# A nanobody against a Colwellia acyl-CoA thioesterase

The binder covers part of a helix and neighbouring loops on an acyl-CoA thioesterase from Colwellia, a surface that mixes hydrophobic and charged side chains. All structures and changes in binding here come from computation, not experiment.

Target: MKLPTVKETIQIRYADLDPLDHVSNAVYGQYFELGRIAWYEAILKEQPDTVIPTTVVAKMTIDYILEIRLGDMVNVVTSCSKKGHKSFELTQLLFSNGKLATRSTVIMVGFNKETRKTCVPLIGWQPSDPM

Starting nanobody: QVQLVESGGGLVQAGGSLRLSCGASGTIFPIDSMGWYRQASGKQRELVASIMIFGLIVYADSVKGRFTISRDNAKNTVYLQMNSLKPEDTAVYYCKALRQVGDSIVKYWGQGTQVTVSS

The predicted pose of the binder on its target:
């Protein structure tokens, strides 16, 4: 089965802004995490027999392209661009008012909290179709 | 051998509430996913709600805002609080558990419990 590409609407909060009235860099990780949660939810709705393991972020690369302000219509788009044995790579895009504002690449590693060892994530799934 | 033991079904008036429970026994290991499915007469079994060990939750659209799933990881027990019940919620409710063992996923089902919502 192919992993989905999922769009989720982000609610910008006044508390998210820095003193220059732009979304603080410290907050972008939270928007991407909300996108990953929505992405996992779509997977479970499509195939409820999926196990979503505990995952850890091994690497995150963020390219800031346009500033985001209060009142912008913001969406996060999440897609799986690669899948390894015990890891997968997500491409996550933030759009502000329809324009690409931020691009992120995230390496996720499956992790079993009981054994404290890596594990195979998303058994039975393949990378998403190209965006 | 994992066994799922369900409780809390029954007959209730529309607008009422029920709380379902399902405990997993026969293992000391955590269950990766626990959830509830339902099957109304003449219909296919459908997901109601599912909760992962780390707290990720999925609801069917028809129950959002009315039903709340939760779990006690120490007891491998899942709960479904069903509020504002409607006649269309009438179904057999099944507990389901998923456990990842190596590269495989093992599935367990409960026996089902009847929920009947009268108008």
């Amino acid at each position: 089965m192919k992993l989905p590409t999922v769009k989720e609407t982000i609610q910008i909060r006044y508390a998210d802004l820095d003193p220059l009235d732009h979304v603080s860099n410290a907050v972008y990780g939270q928007y991407f995490e909300l996108g990953r949660i929505a992405w996992y939810e779509a997977i479970l709705k499509e195939q409820p027999d999926t196990v979503i393991p505990t995952t850890v972020v091994a690497k995150m690369t963020i390219d800031y392209i346009l500033e985001i302000r209060l009142g912008d219509m913001v969406n996060v788009v999440t897609s799986c661009s690669k899948k390894g044995h015990k890891s997968f790579e997500l491409t996550q895009l933030l759009f502000s008012n329809g324009k690409l504002a931020t691009r992120s690449t995230v390496i996720m590693v499956g992790f079993n909290k009981e054994t404290r060892k890596t594990c195979v994530p998303l058994i039975g799934w393949q990378p998403s179709d190209p965006m | 051998q994992v066994q799922l033991v369900e409780s809390g079904g029954g007959l209730v008036q529309a607008g009422g509430s029920l709380r379902l429970s399902c405990g997993a026994s026969g293992t000391i290991f955590p269950i990766d996913s626990m959830g509830w499915y339902r099957q109304a007469s003449g219909k296919q079994r459908e997901l109601v709600a599912s909760i992962m060990i780390f707290g990720l939750i999925v609801y069917a659209d028809s129950v959002k805002g009315r039903f709340t799933i939760s779990r006690d990881n120490a007891k491998n027990t899942v709960y479904l609080q069903m509020n504002s019940l409607k006649p269309e919620d009438t179904a057999v409710y099944y507990c389901k558990a998923l456990r990842q063992v190596g590269d495989s996923i093992v599935k367990y089902w409960g026996q089902g419990t009847q929920v009947t919502v009268s108008s």

Numbering runs sequentially along each chain, not by an antibody scheme. Every swap is in the binder, and each mutant is made from and compared with the baseline, the best design so far.

## CDR3 and the target's loops

Binder L98 rests against target D49 and V51. Would L98Y outcompete the baseline? No, it is predicted to lose by a wide margin. Tyrosine keeps V51 and hydrogen-bonds to the target's P48 backbone, but the pose shifts, rearranging contacts at target E114 and I123. The ring is probably too bulky here.

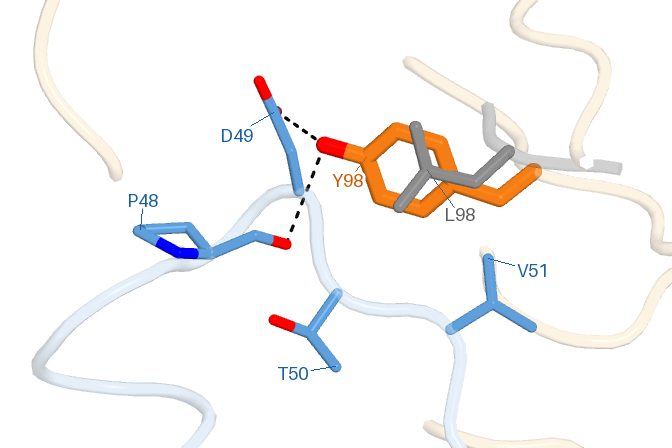
L98Y near target P48, D49 and V51, with the old side chain gray, the new one orange and target residues blue. Dashes in these pictures mark polar contacts in a single prediction; the text goes by what most predictions agree on, which may be fewer bonds.

Binder D103 only grazes target H85, V120 and I123. Does D103E improve binding, or is it a liability? It improves predicted binding and joins the baseline. Glutamate settles against V120, probably because its extra methylene adds reach with the same charge.

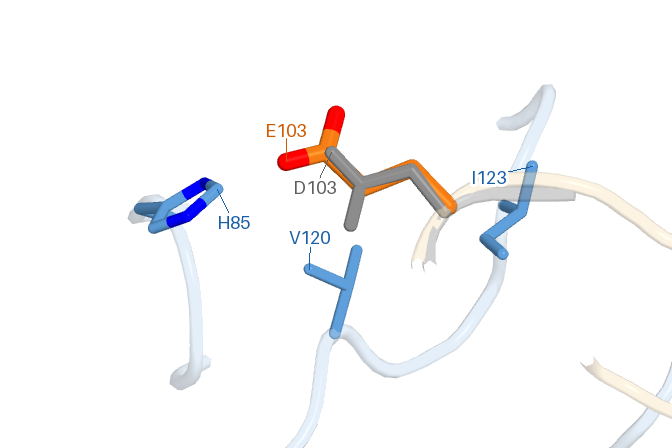
D103E near target H85, V120 and I123.

## CDR2 and CDR1 contacts

Binder M52 touches target L44, while binder V58 meets target E41, L44 and K45. What is the call on M52Q with V58I: keep, cut or indifferent? Keep both; modelled binding improves. Glutamine contacts target L44 and I52 and hydrogen-bonds to the backbone of target T50 and I52, while isoleucine retains E41 and L44. An amide can satisfy exposed backbone as methionine cannot, which may explain the gain, though neither swap is tested alone.

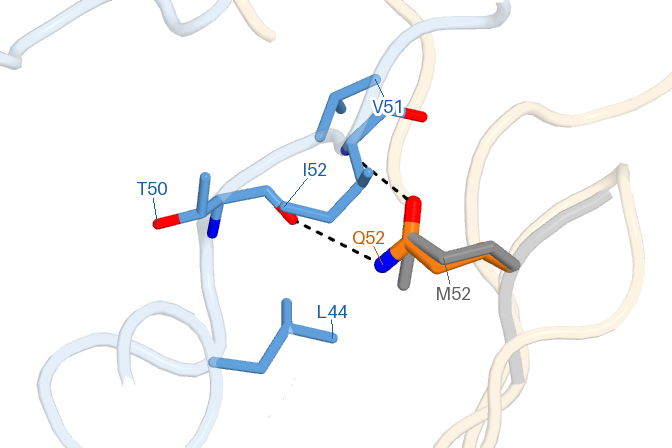
M52Q near target L44, T50, V51 and I52.

Binder P30 lies against target E114, binder S33 has no steady partner, and binder I57 skims target E41. Is a colleague right to expect poorer binding from P30T, S33V and I57P together? No, predicted binding is stronger, and all three are carried forward. T30 hydrogen-bonds to E114 through backbone and side chain, V33 meets target V51, and P57 makes no lasting contact. Threonine supplies donors that proline lacks and valine adds hydrophobic surface, but the credit cannot be divided.

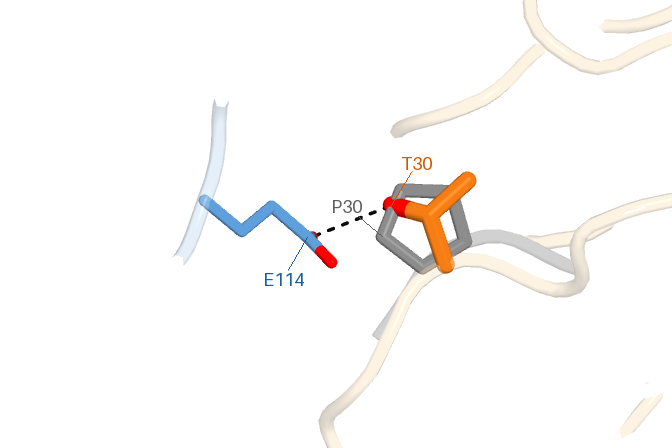
P30T beside target E114.

## Around target V120, E114 and I52

Binder Q100 hydrogen-bonds to the target's V120 backbone and leans on I123. Would Q100Y make the binder bind any differently? Yes, much more weakly in the model. Tyrosine keeps both interactions and adds target V51 and C119, while binder F29 and E103 also gain contacts. These changes do not explain the loss, though a rigid ring may fit poorly.

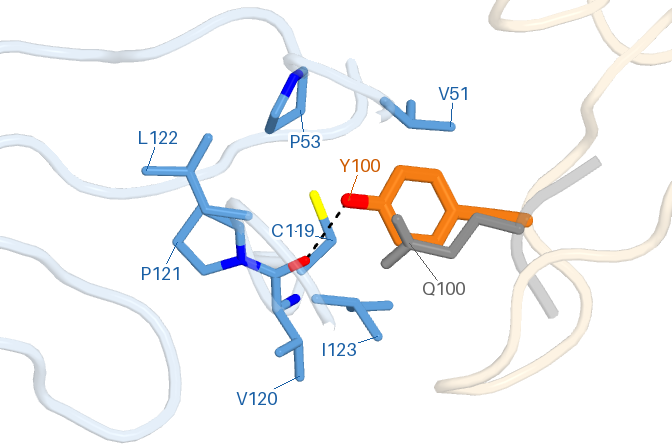
Q100Y near target V51, C119, V120 and I123.

Binder T30 hydrogen-bonds to target E114, and binder D32 touches target V51. Would the T30I, D32S mutant outcompete the baseline? No, it is expected to lose. S32 keeps V51, but I30 only brushes E114, and binder F54 loses target P53. The missing hydrogen bonds are a likely cause, though D32S may contribute.

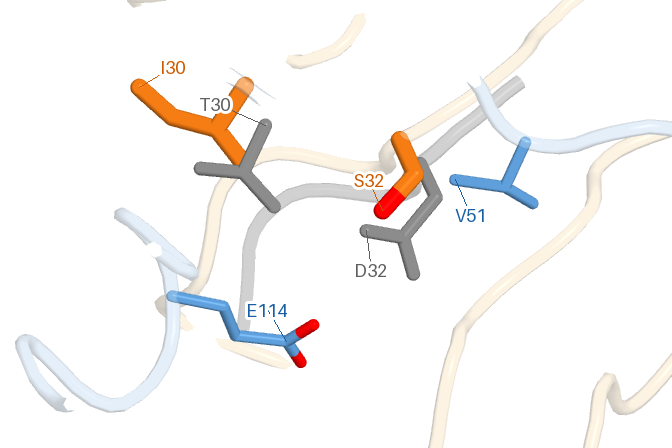
T30I and D32S near target E114 and V51.

Binder I53 sits at the fringe of target I52 and T54. Is I53L an improvement or a liability? Neither; it is computed to be about neutral, so the baseline stands. Leucine has no steady partner, and binder F54 slips off target P53. Position 53 seems to contribute little directly.

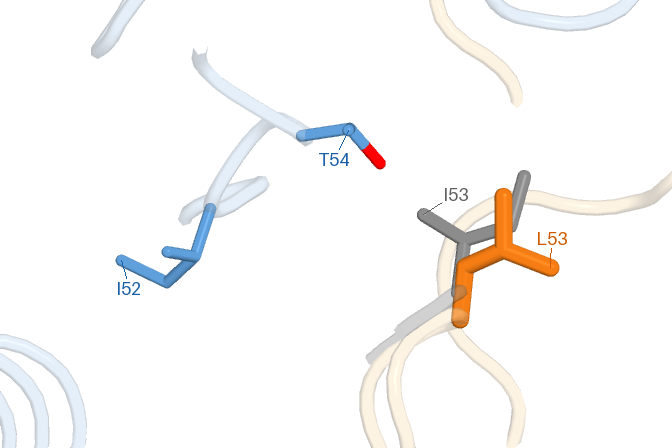
I53L near target I52 and T54.

Binder S104 makes only glancing contact with target I123. Should S104D be kept, cut or met with indifference? Cut; predicted binding worsens. Aspartate is just as distant, so contacts offer no explanation. Another negative charge beside binder E103 may be unfavorable.

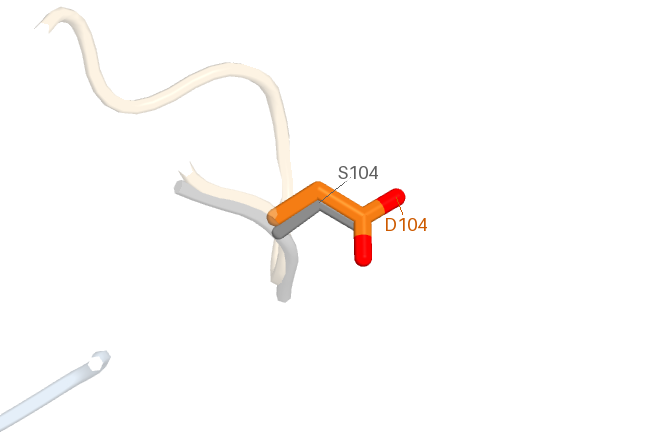
S104D, with no target residue close enough to be drawn.

## Around target V51 and L44

Binder V33 and L98 both touch target V51, and L98 also meets D49. Is it true, as a colleague suspects, that V33R with L98P binds more poorly? Yes, predicted binding is far poorer. The model cannot place this mutant reliably, so its contacts are unknown. Arginine could crowd a hydrophobic spot, or proline could distort CDR3.

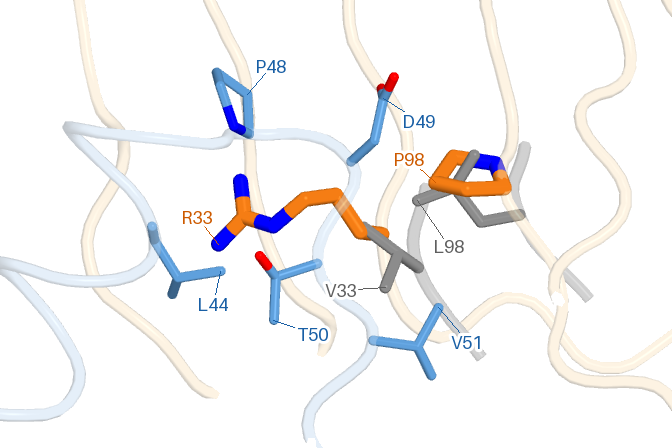
L98P and V33R near target P48, D49, T50 and V51.

Binder Q52 hydrogen-bonds to the backbone of target T50 and I52, and both it and binder I58 now contact target L44. Would Q52I with I58L change binding? Yes, it is modelled as far weaker. The new isoleucine keeps hydrophobic contact but cannot make those hydrogen bonds, while L58 spreads to target K45 and P48 and binder I53 meets target P53. Losing the amide plausibly outweighs the added packing, although I58L could also hurt.

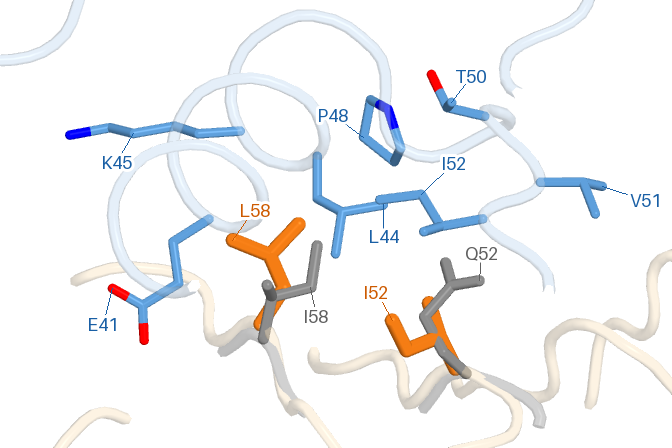
Q52I and I58L near target L44, K45, P48, T50 and I52.

Binder L98 still spans target D49 and V51. Would L98V outcompete the baseline? Probably not; they look evenly matched in the prediction, and leucine stays. Valine keeps only D49. Elsewhere binder F54 loses target P53, while binder F29 reaches target E114 and the binder's Y59 backbone hydrogen-bonds to target K45. This site appears to tolerate shrinking better than enlargement.

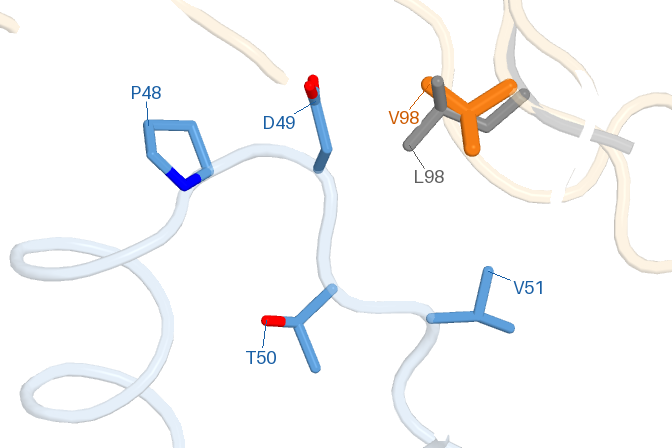
L98V near target P48, D49, T50 and V51.

## Across the three binding loops

Binder F29 hardly reaches target E114, while binder Q100 engages the target's V120 backbone and I123. Does F29H with Q100F help, or is it a liability? It is a large predicted liability. H29 hydrogen-bonds to E114, and F100 touches target V51, V120 and I123 without the backbone bond. Since tyrosine kept that bond and also fared badly, a ring at 100 is the likelier problem, though F29H is not isolated.

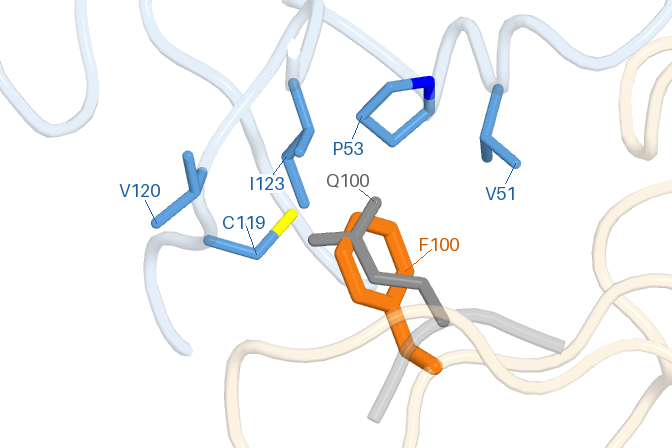
Q100F near target V51, V120 and I123.

Binder Q52 bonds to the backbone of target T50 and I52, and binder G102 grazes target I123. Keep, cut or indifferent for Q52M with G102R? Cut; computed binding falls steeply. Methionine touches target L44 and I52 without hydrogen bonding, and arginine finds no firm partner. This again suggests that the amide matters, but replacing a flexible glycine could also be costly.

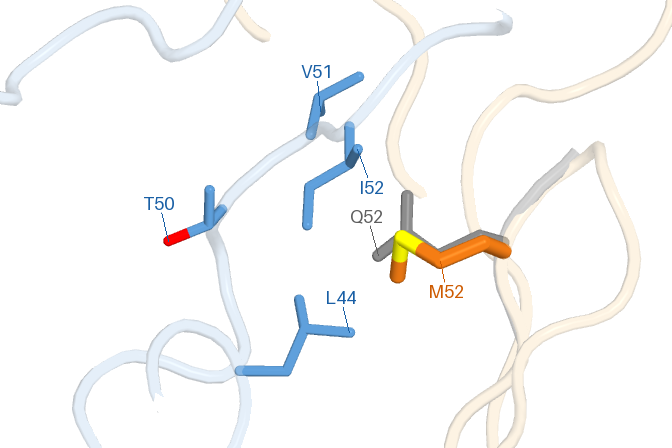
Q52M near target L44, T50, V51 and I52.

Binder F29 remains at the edge of target E114. A colleague thinks F29M binds more poorly; does the model agree? No, predicted binding is comparable, and the baseline is unchanged. Methionine lies more closely against E114, but hydrophobic contact with this charged residue apparently adds little.

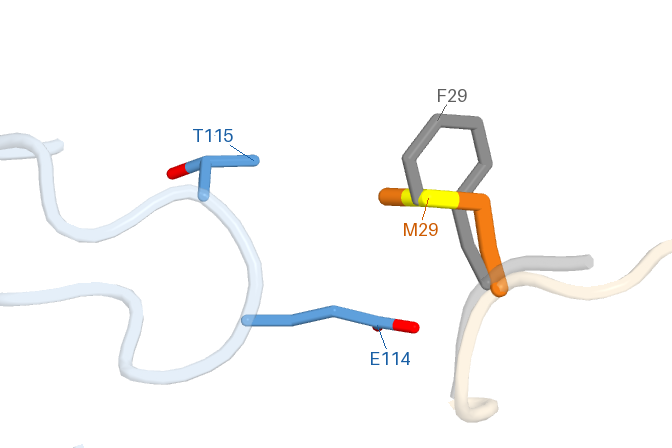
F29M near target E114 and T115.

Binder F54 covers target I52 and P53, binder I58 meets target L44, and binder E103 meets target V120. Would F54L, I58T and E103W together alter binding? Yes, it is predicted to be much weaker. L54 trades its predecessor's partners for target T54, T58 nearly loses L44, and W103 touches target H85 and V120. Reduced hydrophobic contact in CDR2 is a plausible cause, but no single swap can be blamed.

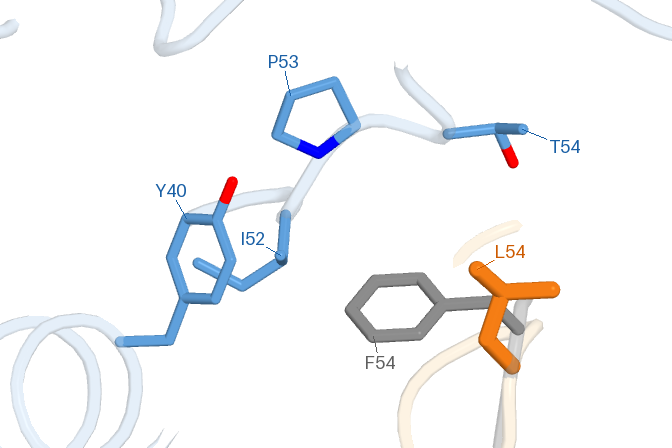
F54L near target Y40, I52, P53 and T54.

## What this target wants

The best design carries P30T, S33V, M52Q, I57P, V58I and D103E, and is predicted to bind far better than the starting nanobody.

Final design: QVQLVESGGGLVQAGGSLRLSCGASGTIFTIDVMGWYRQASGKQRELVASIQIFGLPIYADSVKGRFTISRDNAKNTVYLQMNSLKPEDTAVYYCKALRQVGESIVKYWGQGTQVTVSS

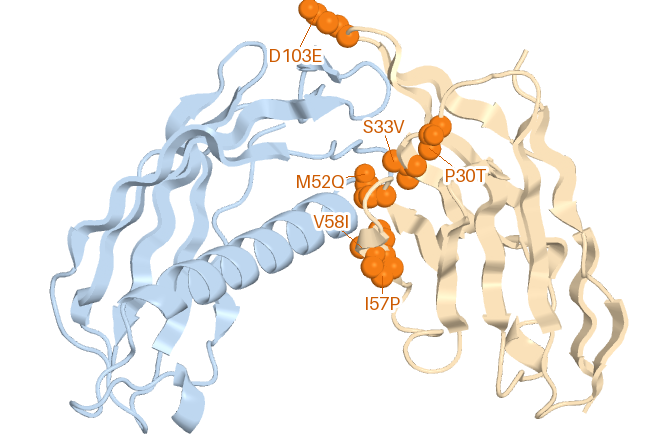
The final complex, with the target pale blue, the binder pale orange and side chains that differ from the start as orange spheres.

The predictions favor hydrophobic cover from binder V33, L98 and I105 over target V51, F54 over target I52 and P53, L56 over target Y40, and I58 over target L44. Valine serves about as well as leucine at 98.

They also favor well-placed polar groups: binder T30 at target E114, Q52 at the backbone of target T50 and I52, and Q100 at the target's V120 backbone. Glutamate beats aspartate at 103. Binder K96 and K107 form salt bridges with target D49, though neither was varied.

The predictions argue against tyrosine at binder position 98, aromatic rings at 100 and aspartate at 104. With less certainty, because these swaps came in groups, they discourage hydrophobic side chains at 30 and 52, smaller ones at 54 and 58, and arginine at 33 paired with proline at 98. On this surface, extra contacts alone do not ensure better predicted binding.